Fitting a nanobody to a bacterial metallo-beta-lactamase domain

The binder covers a patch of beta strands and neighbouring loops on the target, a bacterial protein containing a metallo-beta-lactamase domain. All structures and outcomes here are computed predictions, not laboratory measurements.

Target sequence: MEGHDLVIIDAGHTDTAVSTCLYVPSAGLLVGGDVVYNGIHVYLGETDLRTRRDWIETLDRIESLSPTAVVAGHKKPDNQDAPGIIAETRQYLRDFDELNRSTSTAHELYEAMLARHPDRANPGSLWEASNAVKKQP

Starting nanobody: DVQLVESGGGLVQPGGSLRLSCAASESIRGINVLAWYRQGPGEQRELVAVIVLSGLTLYADSVKGRFTISRDNAKNMVYLLMSNLRPEDTAVYYCNRLGGTPWGQGTQVTVSS

Predicted starting complex, target first:
Amino acid sequence: MEGHDLVIIDAGHTDTAVSTCLYVPSAGLLVGGDVVYNGIHVYLGETDLRTRRDWIETLDRIESLSPTAVVAGHKKPDNQDAPGIIAETRQYLRDFDELNRSTSTAHELYEAMLARHPDRANPGSLWEASNAVKKQP
Amino acid sequence: DVQLVESGGGLVQPGGSLRLSCAASESIRGINVLAWYRQGPGEQRELVAVIVLSGLTLYADSVKGRFTISRDNAKNMVYLLMSNLRPEDTAVYYCNRLGGTPWGQGTQVTVSS
Repeated sequence: MEGHDLVIIDAGHTDTAVSTCLYVPSAGLLVGGDVVYNGIHVYLGETDLRTRRDWIETLDRIESLSPTAVVAGHKKPDNQDAPGIIAETRQYLRDFDELNRSTSTAHELYEAMLARHPDRANPGSLWEASNAVKKQP
Repeated sequence: DVQLVESGGGLVQPGGSLRLSCAASESIRGINVLAWYRQGPGEQRELVAVIVLSGLTLYADSVKGRFTISRDNAKNMVYLLMSNLRPEDTAVYYCNRLGGTPWGQGTQVTVSS
């Protein structure tokens, strides 16, 4: 090994076009940046179906490192840095895609996602994403 | 989108010190992970230091022991205190969310005798 404490992981497209994770193998620590969200509505306003699929694949890759702690870029202050937030972020993306297919309007999608994820903060991000995805012709 | 504006760069002799500043357009309390990057002439942009809201800091091996990242959430500022500067630290320095876009203009640091 190179003797570095940090392993840089190119995360590709997530909430924005380019994202990066840091992995600290000696501590089992993943600093997920914008790839993972912890208790916060995920910003999806700049994503589409393909980039959300790619994001899920990235989540699968970092989960395979079996980290013992995961630090999200967006986090409720009181939440723990639990590794389970990787799966929670993945499920949020899957719920968004499912509910987008089963709803007609941005308001319907927004309300359905709030009902699925009642404890996440910053619903403004969800409102923006709901409007963005429903504005497609 | 949060705008992050870097300042504090300049010309300094080897062994010298500089403090870089990063001013945010919005509260940084909502940004858990902030970072400094740098890009030397003809090089790829590289991560220099990371600070988490919890106070956890991480550094690239090349700057460990010489650089200190800090954040002042009340003032919406991120800082990079650089000590014992070397010519290889010459770069444009950028502040951003970890892996975020867009990039600011950066601030030039030149270490030259």

Numbering runs sequentially along each chain, not by an antibody scheme. Every swap is made in the binder, in its binding loops CDR1 to CDR3, and is judged against the incumbent, the best design so far.

Problem: What do I to F at position 31 and L to D at position 56 do in round 1?

Solution: They are predicted to diminish binding and are dropped. I31 in CDR1 only grazes target G73, as L56 in CDR2 does target L29. The variant cannot be placed reliably, so either the added bulk or a charge beside leucine could be responsible.

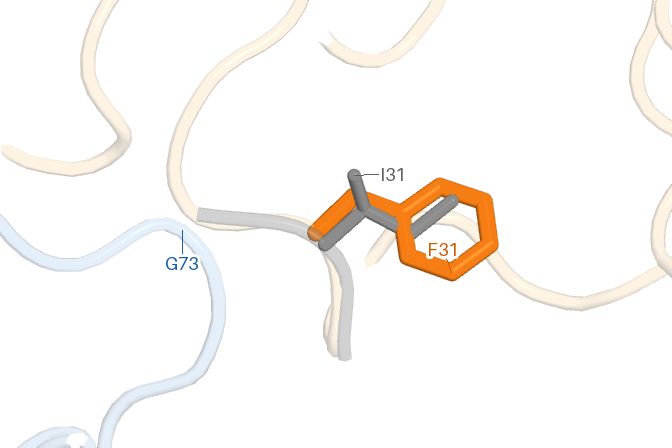
I to F at position 31 near target G73, with the old side chain gray, the new one orange and the target blue. Each close-up shows one of several predicted models, with close polar atoms joined by dashes; some don't hold up in repeat predictions, and the text doesn't count them.

Problem: How does round 2 fare, with L to V at position 58, R to Y at position 97 and T to G at position 101?

Solution: It is a poorer predicted binder. In the incumbent, L58 in CDR2 rests on target V24, while in CDR3, R97 forms a salt bridge with target D34 and T101 brushes target T16 and V18. The new pose is uncertain, but valine has less reach and tyrosine cannot replace the positive charge.

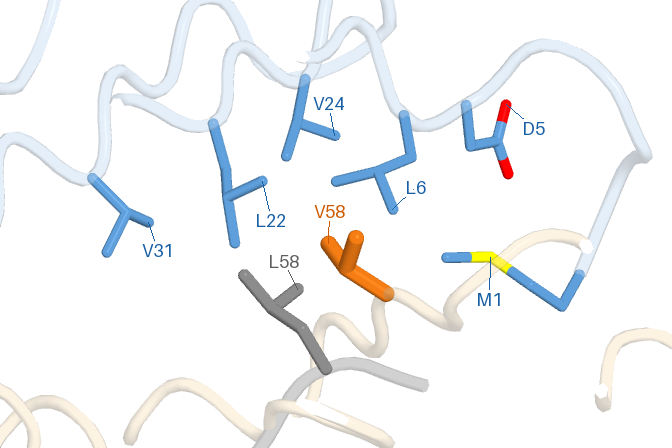
L to V at position 58, with target L6, L22 and V24.

Problem: Round 3 combines L to F at position 56, L to F at position 98 and G to T at position 100. What follows?

Solution: The set is predicted to be harmful. Beforehand, L98 in CDR3 lies against target L22, V31 and G33, while L56 and G100 skim target L29 and D34 respectively. Every swap adds bulk, so crowding is plausible, but there is no dependable pose and none can be singled out.

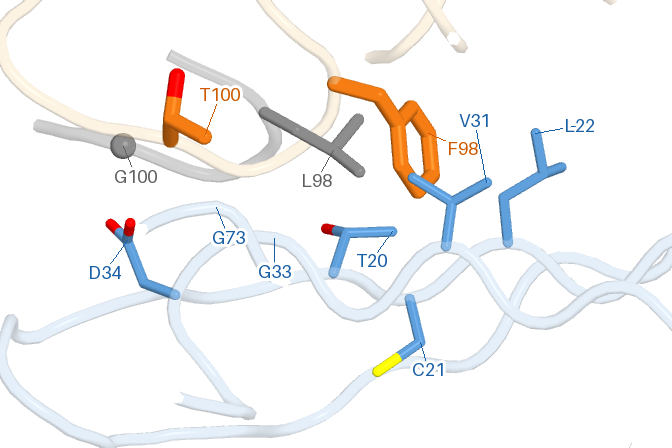
L to F at position 98 and G to T at position 100, with target L22, V31 and D34.

Problem: What about round 4, with V to A at position 50, L to V at position 98 and G to S at position 99?

Solution: This variant is predicted to bind more weakly, so the starting design stays. Its V50 in CDR2 and its L98 both meet target L22, and its G99 lightly touches the target around T20. Shorter side chains may leave L22 less covered, though the new contacts are unresolved.

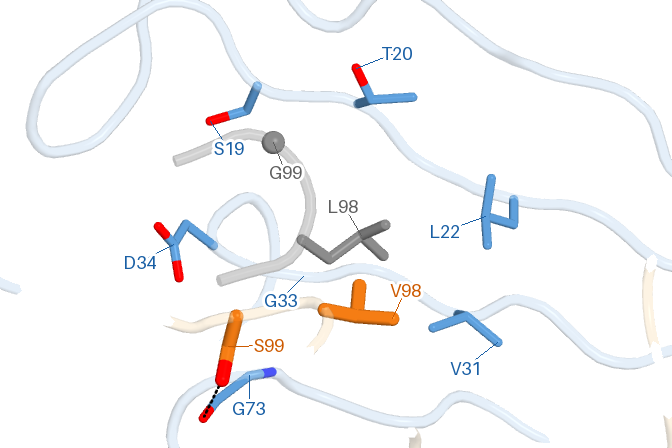
L to V at position 98 and G to S at position 99, with target T20, L22 and V31.

Problem: Round 5 brings N to I at position 32, V to I at position 33 and T to Q at position 57. How does it compare?

Solution: It is predicted to bind more tightly and becomes the incumbent. In CDR1, N32 hydrogen-bonds to the backbone of target A72 and G73; I32 instead leans on target G33 and G73. I33 keeps valine's contact with target V31, and position 57 in CDR2 has no steady contact either way.

The binder shifts, bringing its L47, V52 and L58 onto target L6, V31 and L29 respectively, while losing the R97 salt bridge and some earlier packing. A better nonpolar fit may outweigh those losses.

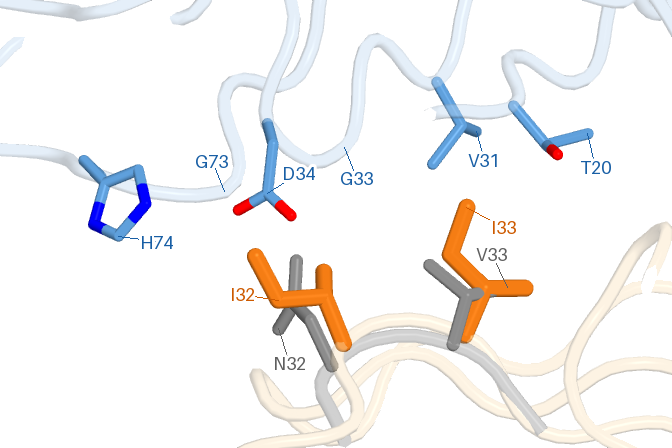
N to I at position 32 and V to I at position 33, with target V31, G33 and G73.

Problem: What comes of R to N at position 97 and L to Y at position 98 in round 6?

Solution: The pair is predicted to be strongly deleterious and is discarded. The incumbent's R97 now just brushes target V18, while L98 sits against target I8, T20 and L22, with a backbone hydrogen bond to T20. Tyrosine's polar tip may suit this spot poorly, but no trustworthy pose shows it.

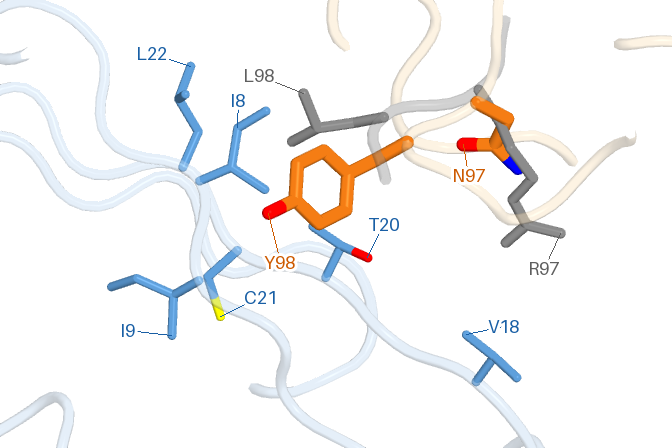
L to Y at position 98 and R to N at position 97, with target I8, V18, T20 and L22.

Problem: Round 7 pairs L to I at position 56 with L to F at position 98. What is the effect?

Solution: The swaps are predicted to boost binding greatly, and both carry forward. Where L56 only skims target L29 and V31, I56 settles against L29. F98 covers target T20, L22, V31 and G33, giving up leucine's contact with I8 and its backbone hydrogen bond. The pose shifts, so binder I32 reaches target K75 and binder I33 adds target V71 and G73.

A flat ring plausibly suits nonpolar side chains beside an exposed glycine. Yet F98 also belongs to the losing set of round 3, so its surroundings appear to matter.

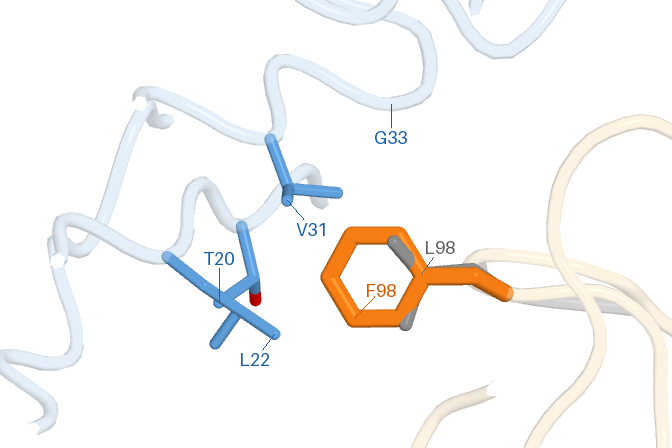
L to F at position 98, with target T20, L22, V31 and G33.

Problem: How do I to Y at position 33 and R to K at position 97 fare in round 8?

Solution: They make a far poorer predicted binder. The incumbent's I33 nestles against target V31, V71 and G73, and its R97 again pairs with target D34. Tyrosine may be too large, and lysine keeps the charge without arginine's reach. With no reliable pose, both explanations are guesses.

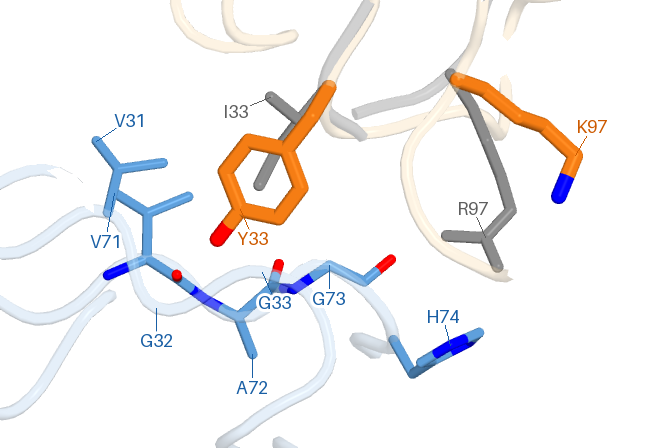
I to Y at position 33 and R to K at position 97, with target V31, V71 and G73.

Problem: What does I to E at position 56 do alone in round 9?

Solution: It is predicted to be very harmful, so I56 stays. Isoleucine rests on target L29, whereas glutamate holds no steady contact. A leucine offers a carboxylate nothing to pair with, which probably explains the loss.

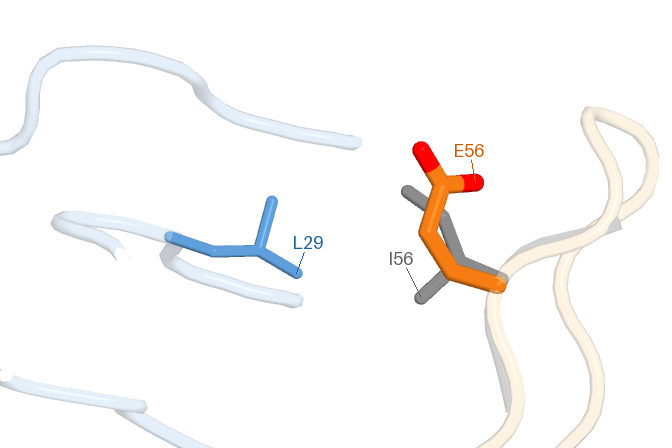
I to E at position 56, with target L29.

Problem: Round 10 tries I to T at position 33, V to A at position 52 and L to D at position 53. What happens?

Solution: Predicted binding diminishes sharply. T33 only grazes target V31 and V71, where isoleucine fits closely. In CDR2, A52 loses a faint touch on target V71, and D53 trades one on target P77 for a salt bridge with target K75. Binder D61 also nears the like-charged target D5. The new bridge apparently cannot offset these costs.

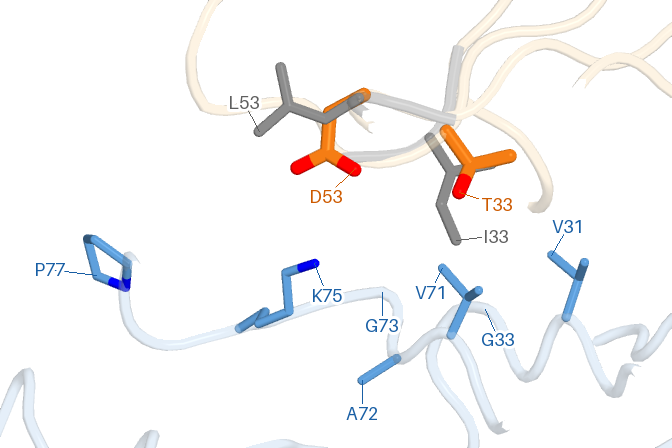
I to T at position 33 and L to D at position 53, with target V31, V71, K75 and P77.

Problem: Where do V to A at position 50 and L to Y at position 58 lead in round 11?

Solution: The variant is predicted to bind much more weakly. In the incumbent, V50 meets target L22 and L58 meets target L6 and V24. Alanine could leave a gap and tyrosine could crowd its neighbours, although the variant's placement is uncertain.

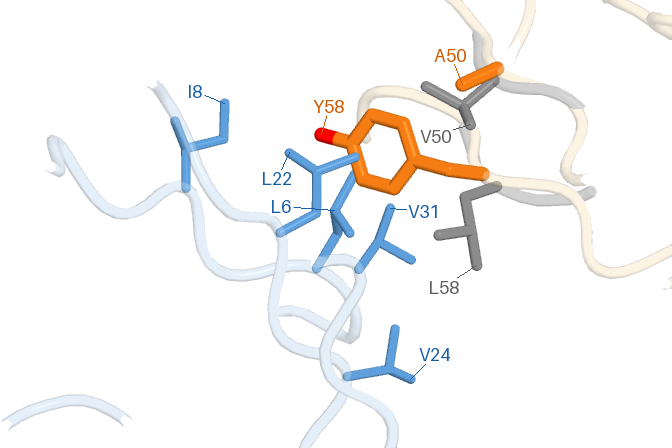
L to Y at position 58 and V to A at position 50, with target L6, L22 and V24.

Problem: What of round 12, with I to V at position 32, L to S at position 53 and F to Y at position 98?

Solution: Together they are predicted to be highly deleterious. In a shifted pose, V32 merely brushes target V71 and K75, losing isoleucine's hold on G73 and K75, and S53 leaves target P77. Y98 hydrogen-bonds to the backbone of target T20 but no longer covers V31. Lost packing seems to outweigh the polar gain.

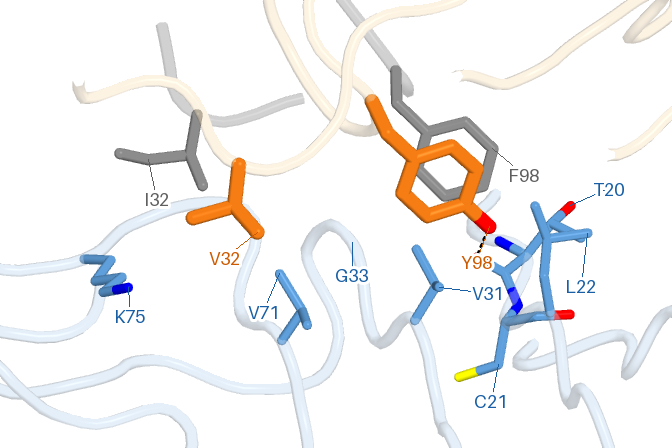
F to Y at position 98 and I to V at position 32, with target T20, L22, V71 and K75.

Problem: Round 13 makes I to N at position 32, L to I at position 58 and F to L at position 98. How does it do?

Solution: It is a much poorer predicted binder. N32 hydrogen-bonds to the backbone of target G73 but leaves K75, I58 adds target L22, and L98 exchanges target V31 and G33 for I8. As the binder moves, its I33 loses target V71 and G73, suggesting that these positions jointly set how CDR1 sits.

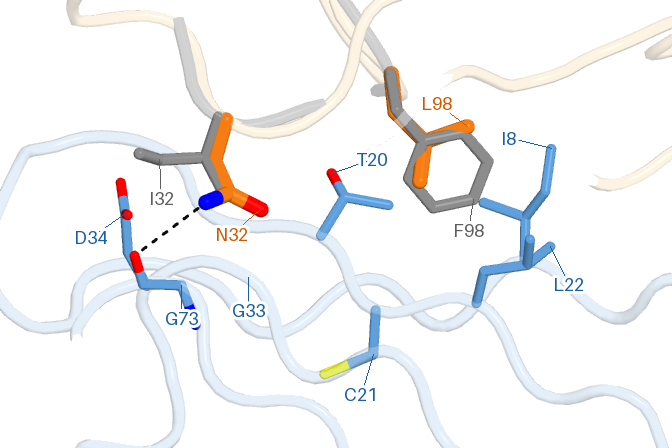
F to L at position 98 and I to N at position 32, with target I8, T20, L22 and G73.

Problem: What results from I to E at position 33 in round 14?

Solution: This swap is predicted to diminish binding greatly, leaving the round 7 design in place. E33 still contacts target V31 and V71, loses G73 and hydrogen-bonds to the backbone of target G33. Burying a charge among valines probably costs more than that bond returns.

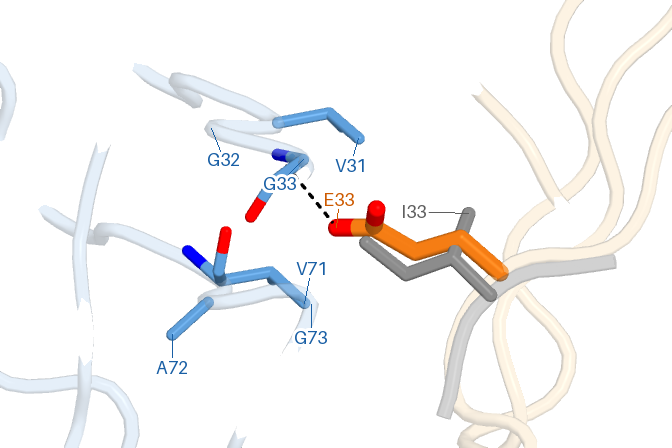
I to E at position 33, with target V31, G33, V71 and G73.

Problem: What results from Y to T at position 59 in round 15?

Solution: It is predicted to be beneficial and is kept. Either residue at this CDR2 position only grazes target L6, and binder D61 now approaches the like-charged target D5. These contacts do not explain the gain.

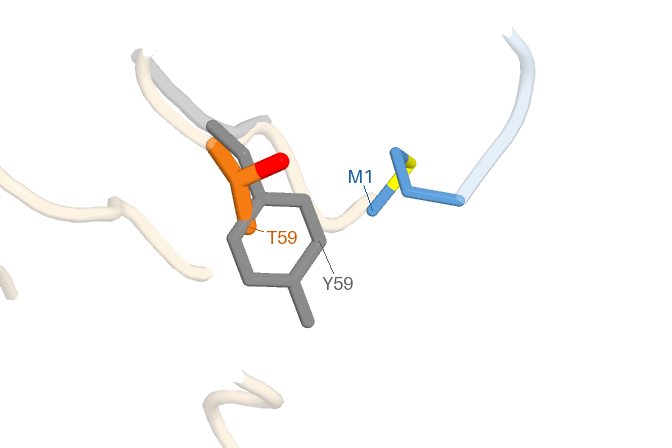
Y to T at position 59, with target M1.

The round 15 design is the best overall and a far better predicted binder than the start, carrying I32, I33, I56, Q57, T59 and F98.

Final sequence: DVQLVESGGGLVQPGGSLRLSCAASESIRGIIILAWYRQGPGEQRELVAVIVLSGIQLTADSVKGRFTISRDNAKNMVYLLMSNLRPEDTAVYYCNRFGGTPWGQGTQVTVSS

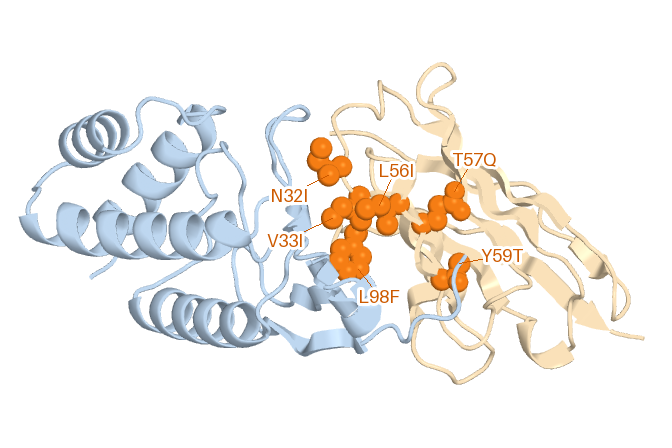
The final complex, with the target pale blue, the binder pale orange and side chains that differ from the start as orange spheres.

The predictions favor a binder that lays well-fitted nonpolar side chains across this target's strands. Isoleucine suits position 33, against target V31, V71 and G73, and position 56, against target L29; glutamate alone at either is predicted to be very harmful. From combined swaps, the evidence also favors I32 beside target G73 and K75, and F98 over target T20, L22, V31 and G33. Binder L47 and V50 cover target L22, V52 meets target V71, L58 meets target L6 and V24, and R97 answers the charge of target D34. Threonine is favored over tyrosine at position 59 for no evident reason.

The predictions disfavor acidic residues on the nonpolar patch and trading close packing for a new hydrogen bond or salt bridge. Sets that put alanine at binder position 50, or tyrosine at 33, 58, 97 or 98, also fare poorly, though none of those swaps is tested alone.